# A nanobody against a PqqD family chaperone

Target, a lasso peptide biosynthesis PqqD family chaperone from Actinomycetes: MMLALPREVVLTETESGAVLLNERDGRFWRLNGSGTVALRLLLEGRTPQEAAERLSGGERFRERALADVRGLVDALRAAGLVVVR

Starting binder, a 124-residue nanobody (VHH): QWQLVESGGGLVQAGGSLRLSCTASGRTVSSLNVGWYRQTAGNEREWVAYIDRDGFTIYADSVKGRFTISRDNAKNTVYLQMNSLKPEDTAVYYCAANDFPLYIPINPSEWDSWGQGTPVTVSS

This is the structural model for those sequences.
Amino acid sequence: MMLALPREVVLTETESGAVLLNERDGRFWRLNGSGTVALRLLLEGRTPQEAAERLSGGERFRERALADVRGLVDALRAAGLVVVR
Amino acid sequence: QWQLVESGGGLVQAGGSLRLSCTASGRTVSSLNVGWYRQTAGNEREWVAYIDRDGFTIYADSVKGRFTISRDNAKNTVYLQMNSLKPEDTAVYYCAANDFPLYIPINPSEWDSWGQGTPVTVSS
Repeated sequence: MMLALPREVVLTETESGAVLLNERDGRFWRLNGSGTVALRLLLEGRTPQEAAERLSGGERFRERALADVRGLVDALRAAGLVVVR
Repeated sequence: QWQLVESGGGLVQAGGSLRLSCTASGRTVSSLNVGWYRQTAGNEREWVAYIDRDGFTIYADSVKGRFTISRDNAKNTVYLQMNSLKPEDTAVYYCAANDFPLYIPINPSEWDSWGQGTPVTVSS
């Protein structure tokens, strides 16, 4: 899976996470620190499984982390804040 | 599964202060993202502030410097301290929560759990 930002969407990293802003309509979402790491890895071409491994720090919570990462991708796609290439 | 109850609204003169409370039951408030919204008649709910699961806070420009959101885990409650109130702050205030682990949408349509609302009237 390869994610990209639509041209109207800007990602701005902050000290505590990131903001995704749609410059066409002014809609924005905040990502927390873990969400920022996950999205950055996915935009770099990593898999949801790889992002989940980074967030969980091990195997004990990997399934929950994977569900969270997949939920993030689904929500961002539904909101038009990312696309799949 | 969880419920939210707002309290603390009322009538106050311009320049005054109120503290709103949002108490959660059925879930620990530290596991939730909690936001405050306000609504005037005939309009959509307007975002005011939120506090995420990690304790990070953010405010709408119209309330920055006047409103403070905070969380008391022992009481399972989120507070909105409203200072220097203006007549344009008059609205019904709602708290809302979600448990999204990685993000917080600002649009009210993305929030599933809402309190019943607490009216705030600021007179001149």

The target site combines a strand, G26 to L31, with loop residues S16 and N32 and a helical surface that includes S34, G35, L55, D68, V69, L72 and A75. The binder's CDR3 loop runs along the strand and reaches the helices, while its CDR2 loop faces target R30. Numbering is sequential along each chain and follows no antibody scheme.

Every structure and outcome here is computed, and none comes from a binding experiment. Each mutant is made from the best design so far and compared with it.

## CDR3 at the helices, CDR2 at target R30

What does P101L do in CDR3? Predicted affinity decreases, and the starting design stays. Binder P101 rests against target D68 and hydrogen-bonds through its backbone to target N32. The leucine mutant cannot be placed reliably, so its contacts are unknown. Proline's rigid ring may help shape the loop for that bond.

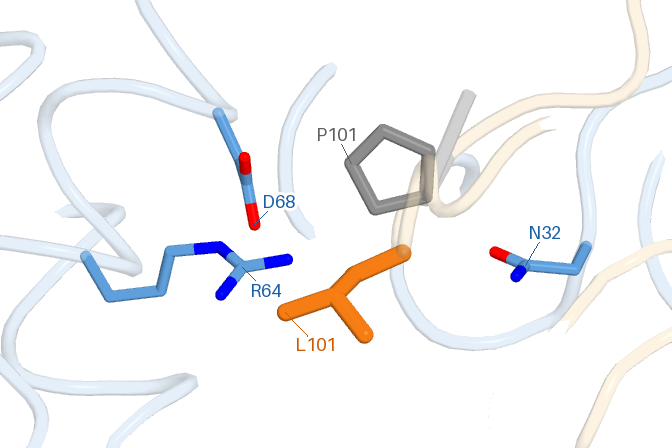
P101L beside target N32, R64 and D68, with the old side chain gray, the new one orange and target residues blue. Throughout, dashed lines are the polar contacts of just the one model drawn; the text goes by what most predictions agree on, which may be fewer bonds.

How do F56Y and I58M fare together in CDR2? The mutant is superior by the score and becomes the best design so far. Binder F56 lies against target S16 and R30, and I58 has no steady partner. Afterwards, Y56 and M58 each just graze R30, while binder N107 gains a contact with target R27. These contacts do not clearly explain the gain, and neither change can be credited alone.

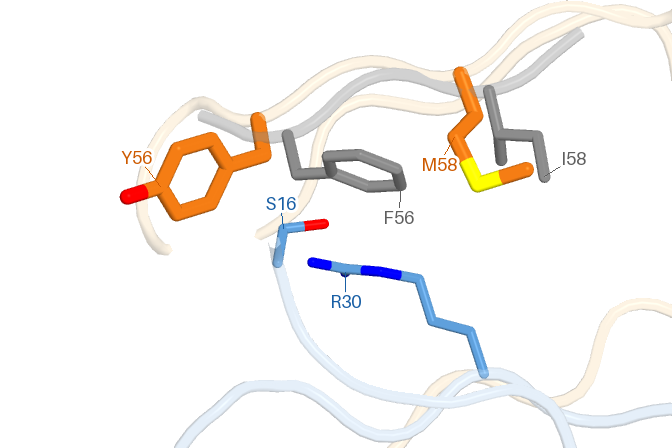
F56Y and I58M with target S16 and R30.

What follows from D52Y in the same loop? Predicted affinity decreases sharply, so D52 stays. This binder aspartate forms a salt bridge with target R30, whereas the tyrosine mutant has no dependable binding position. A bulky, neutral ring probably leaves the arginine without its charge partner.

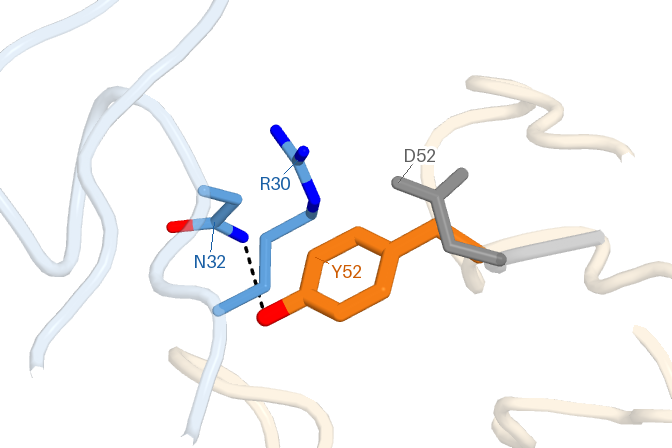
D52Y with target R30 and N32.

What if CDR3 takes Y103I and P105S? The result is inferior by the score, and neither change is kept. Binder Y103 contacts target W29, L72 and A75, and P105 also leans on W29. The mutant's placement is uncertain. Both rings plausibly offer good surfaces to the tryptophan, but their contributions cannot be separated.

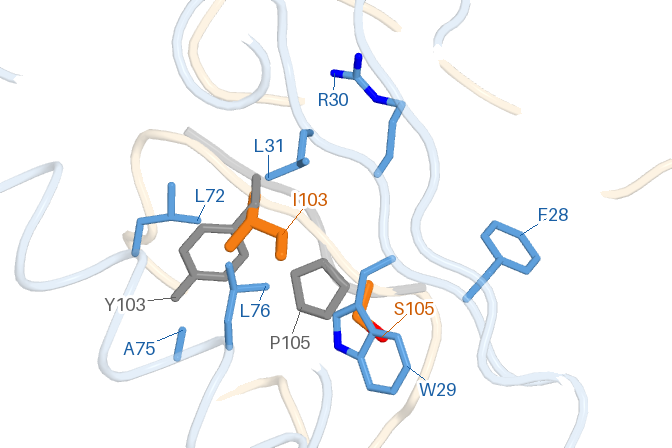
Y103I and P105S among target residues including W29, L31, L72 and A75.

How does CDR3 respond to L102Q with P105A? There is a large decrease in predicted affinity, and the pair is dropped. Binder L102 nestles among target S34, G35, L55, D68, V69 and L72, with a backbone hydrogen bond to target N32. No trustworthy complex emerges for the mutant. Polar glutamine probably suits this largely nonpolar pocket poorly, though losing the proline beside target W29 may also matter.

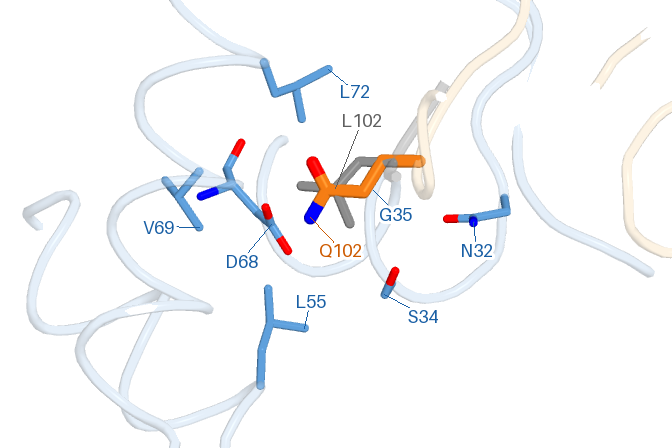
L102Q with target N32, S34, G35, L55, D68, V69 and L72.

## The target strand and its surroundings

What comes of pairing D54S in CDR2 with I106F in CDR3? This mutant is inferior by the score and is set aside. Binder S54 loses the aspartate's faint contact with target N32. Binder F106 still lies against target F28, but lacks the backbone hydrogen bond that I106 makes to it in the best design so far. Either loss could be responsible.

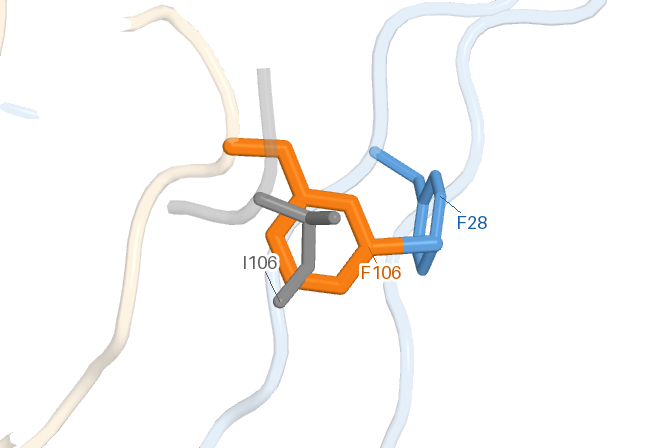
I106F beside target F28.

What does L102A do alone? Predicted affinity decreases steeply, and leucine is retained. Binder L102 reaches into the pocket between the target helices, while the alanine mutant cannot be positioned with confidence. Alanine is nonpolar and has the same backbone groups for bonding to target N32, which suggests that filling the pocket is what matters.

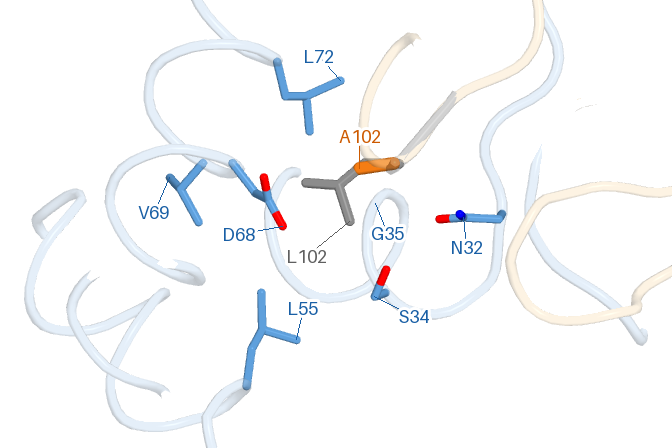
L102A with target N32, S34, G35, L55, D68, V69 and L72.

How does I104D fare along the strand? It is far inferior by the score and is not kept. Binder I104 pairs backbone to backbone with target R30, and the mutant has no reliable arrangement on the target. An acid near an arginine might look attractive, but aspartate favors strand geometry much less than isoleucine and may unsettle the pairing.

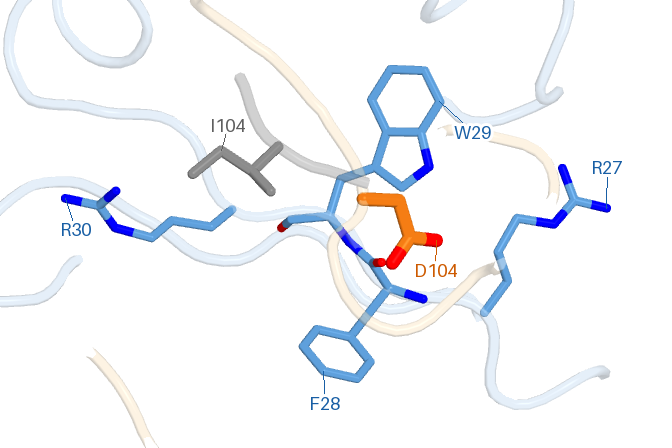
I104D, laid onto the earlier design's pose, with target R27, F28, W29 and R30.

What is the effect of D54A in CDR2? Predicted affinity decreases greatly, so D54 remains. This binder residue only brushes target N32, yet without it the complex becomes uncertain. So light a contact does not explain the loss. The aspartate might instead support the loop's shape or local charge balance.

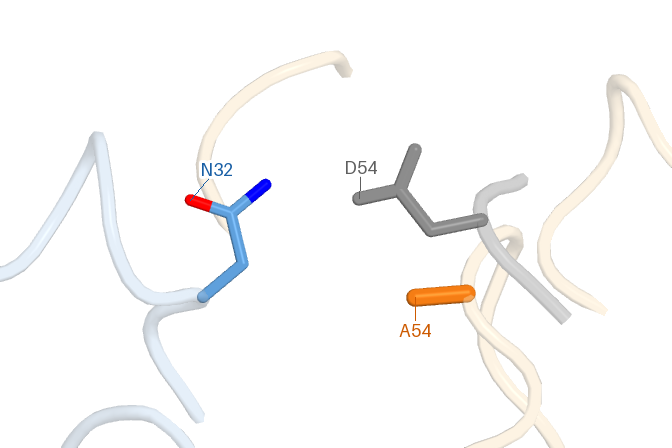
D54A beside target N32.

Where does I106N in CDR3 lead? Predicted affinity increases, making this the best design so far. Like isoleucine, binder N106 sits against target F28 and pairs with its backbone, but it adds a further hydrogen bond to that backbone. The amide side chain probably helps by satisfying a polar group on the strand's edge, which a hydrocarbon cannot do.

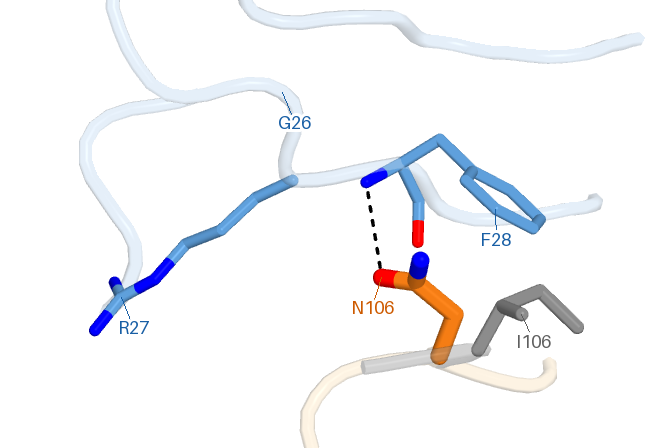
I106N with target G26, R27 and F28.

What about the neighboring changes I104Q and P105F? Together they are far inferior by the score, and both are discarded. Binder I104 bonds to the backbone of target R30 and P105 meets target W29, but the mutant's contacts cannot be read reliably. Glutamine may support the strand less well, or phenylalanine may crowd W29 while removing proline's constraint on the loop.

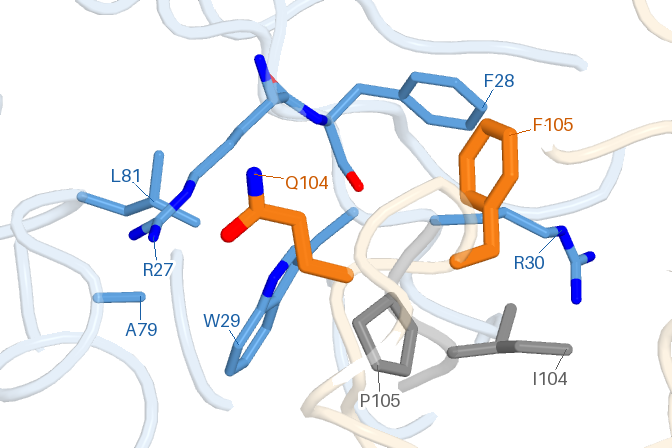
I104Q and P105F, laid onto the earlier design's pose, with target R27 to R30, A79 and L81.

What happens with N107H, farther along CDR3? The mutant is superior by the score and takes over as the best design so far. Binder N107 by now only skims target R27, whereas H107 settles against it. Binder Y50 meanwhile loses its contact with target R30. Histidine's small, flat ring may give R27 a better surface to lie on.

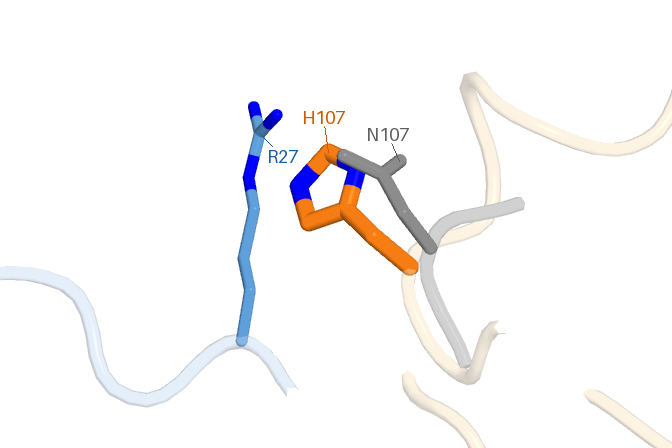
N107H beside target R27.

## Around target R30

Does I104V make a difference? Predicted affinity is essentially unchanged, and the design keeps I104. Both binder residues make the backbone hydrogen bond to target R30. Both are also nonpolar and branch at the beta carbon, a shape that favors strands and may matter more here than length.

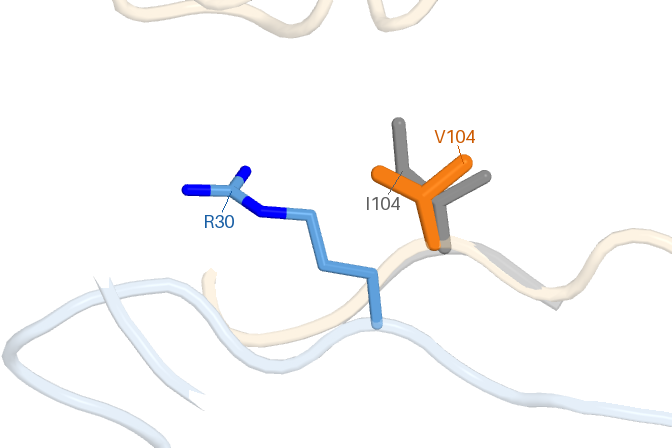
I104V beside target R30.

How does I104F compare? It is far inferior by the score, so isoleucine stays again. Binder F104 preserves the backbone bond and even adds packing against target R30, so the contacts alone do not explain the drop. The large ring lacks beta branching and may strain the local fit.

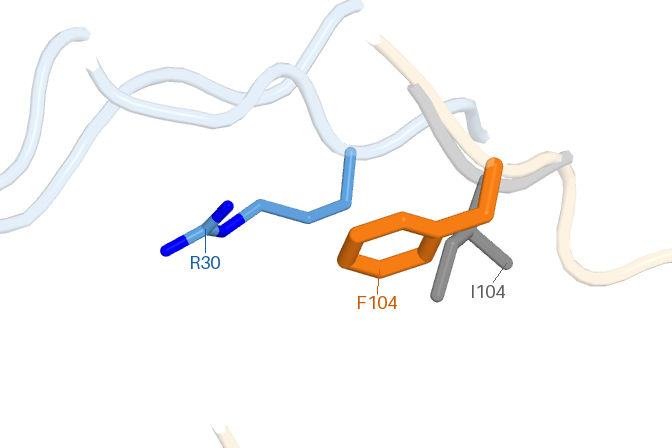
I104F beside target R30.

What does D52W bring to CDR2? Predicted affinity decreases by a wide margin, and the change is rejected. Binder W52 spreads over target R30, L31 and N32, but the salt bridge is gone. Binder E110 gains a hydrogen bond to target W29, while binder W47 and M58 lose target F28 and binder Y56 loses target R30. As with tyrosine, aromatic bulk seems a poor substitute for a compact negative charge.

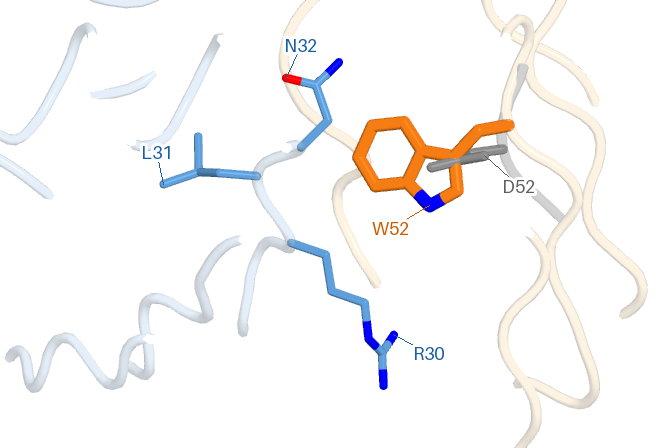
D52W with target R30, L31 and N32.

## Beside target R27 and F28

What is the result of H107Y? The mutant is inferior by the score, and H107 is retained. Either binder ring rests on target R27, and the mutant regains the contact between binder Y50 and target R30. Nothing in these contacts accounts for the decline, though histidine's smaller ring may fit better.

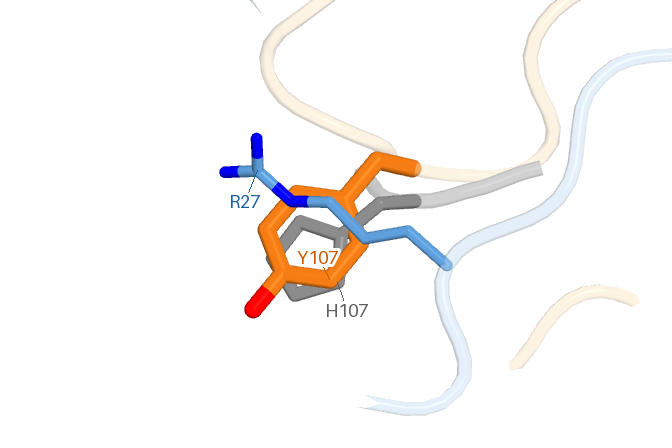
H107Y beside target R27.

How do I104V and N106I behave together? Predicted affinity decreases, and neither is carried forward. The backbone pairings with target R30 and F28 survive, and binder Y50 and L102 pick up contacts with target R30 and V69, respectively. However, asparagine's extra hydrogen bond to F28 disappears. Since I104V alone is neutral, N106I is the likely cause.

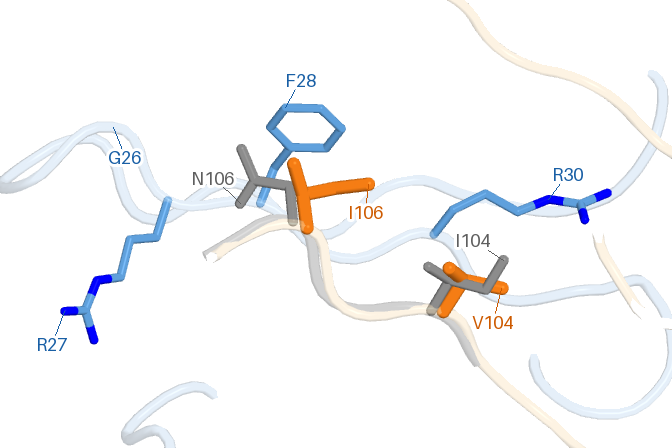
N106I and I104V with target G26, R27, F28 and R30.

## The whole interface

The overall best design carries F56Y, I58M, I106N and N107H. It is far superior to the start by the score, and its interface is predicted with confidence.

Its sequence: QWQLVESGGGLVQAGGSLRLSCTASGRTVSSLNVGWYRQTAGNEREWVAYIDRDGYTMYADSVKGRFTISRDNAKNTVYLQMNSLKPEDTAVYYCAANDFPLYIPNHPSEWDSWGQGTPVTVSS

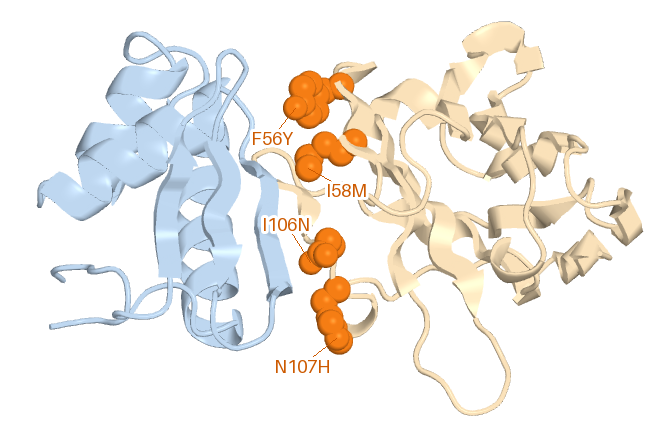
The final complex, with the target pale blue, the binder pale orange and side chains that differ from the start as orange spheres.

The predictions favor a CDR3 that fills the target's helical pocket and pairs with its strand. For the pocket, they favor leucine at binder position 102 over a much smaller or, probably, a polar residue. Around it, binder P101 meets target N32 and D68, and binder Y103 and P105 lie against target W29, although support for these last two comes only from paired changes.

Along the strand, the preferred binder residues are beta-branched isoleucine or valine at 104, asparagine at 106 to hydrogen-bond with the backbone of target F28, and histidine at 107 against target R27. In CDR2, the predictions favor D52 for its salt bridge to target R30, D54 despite its faint contact, and Y56 with M58 as a pair that covers target R30 and F28.

They disfavor aromatic residues at binder position 52, alanine at 54, leucine at 101, aspartate or phenylalanine at 104, and tyrosine in place of H107. Added contact alone is a poor guide: predicted affinity is highest when the filled pocket, the strand's hydrogen bonds and the salt bridge are kept together.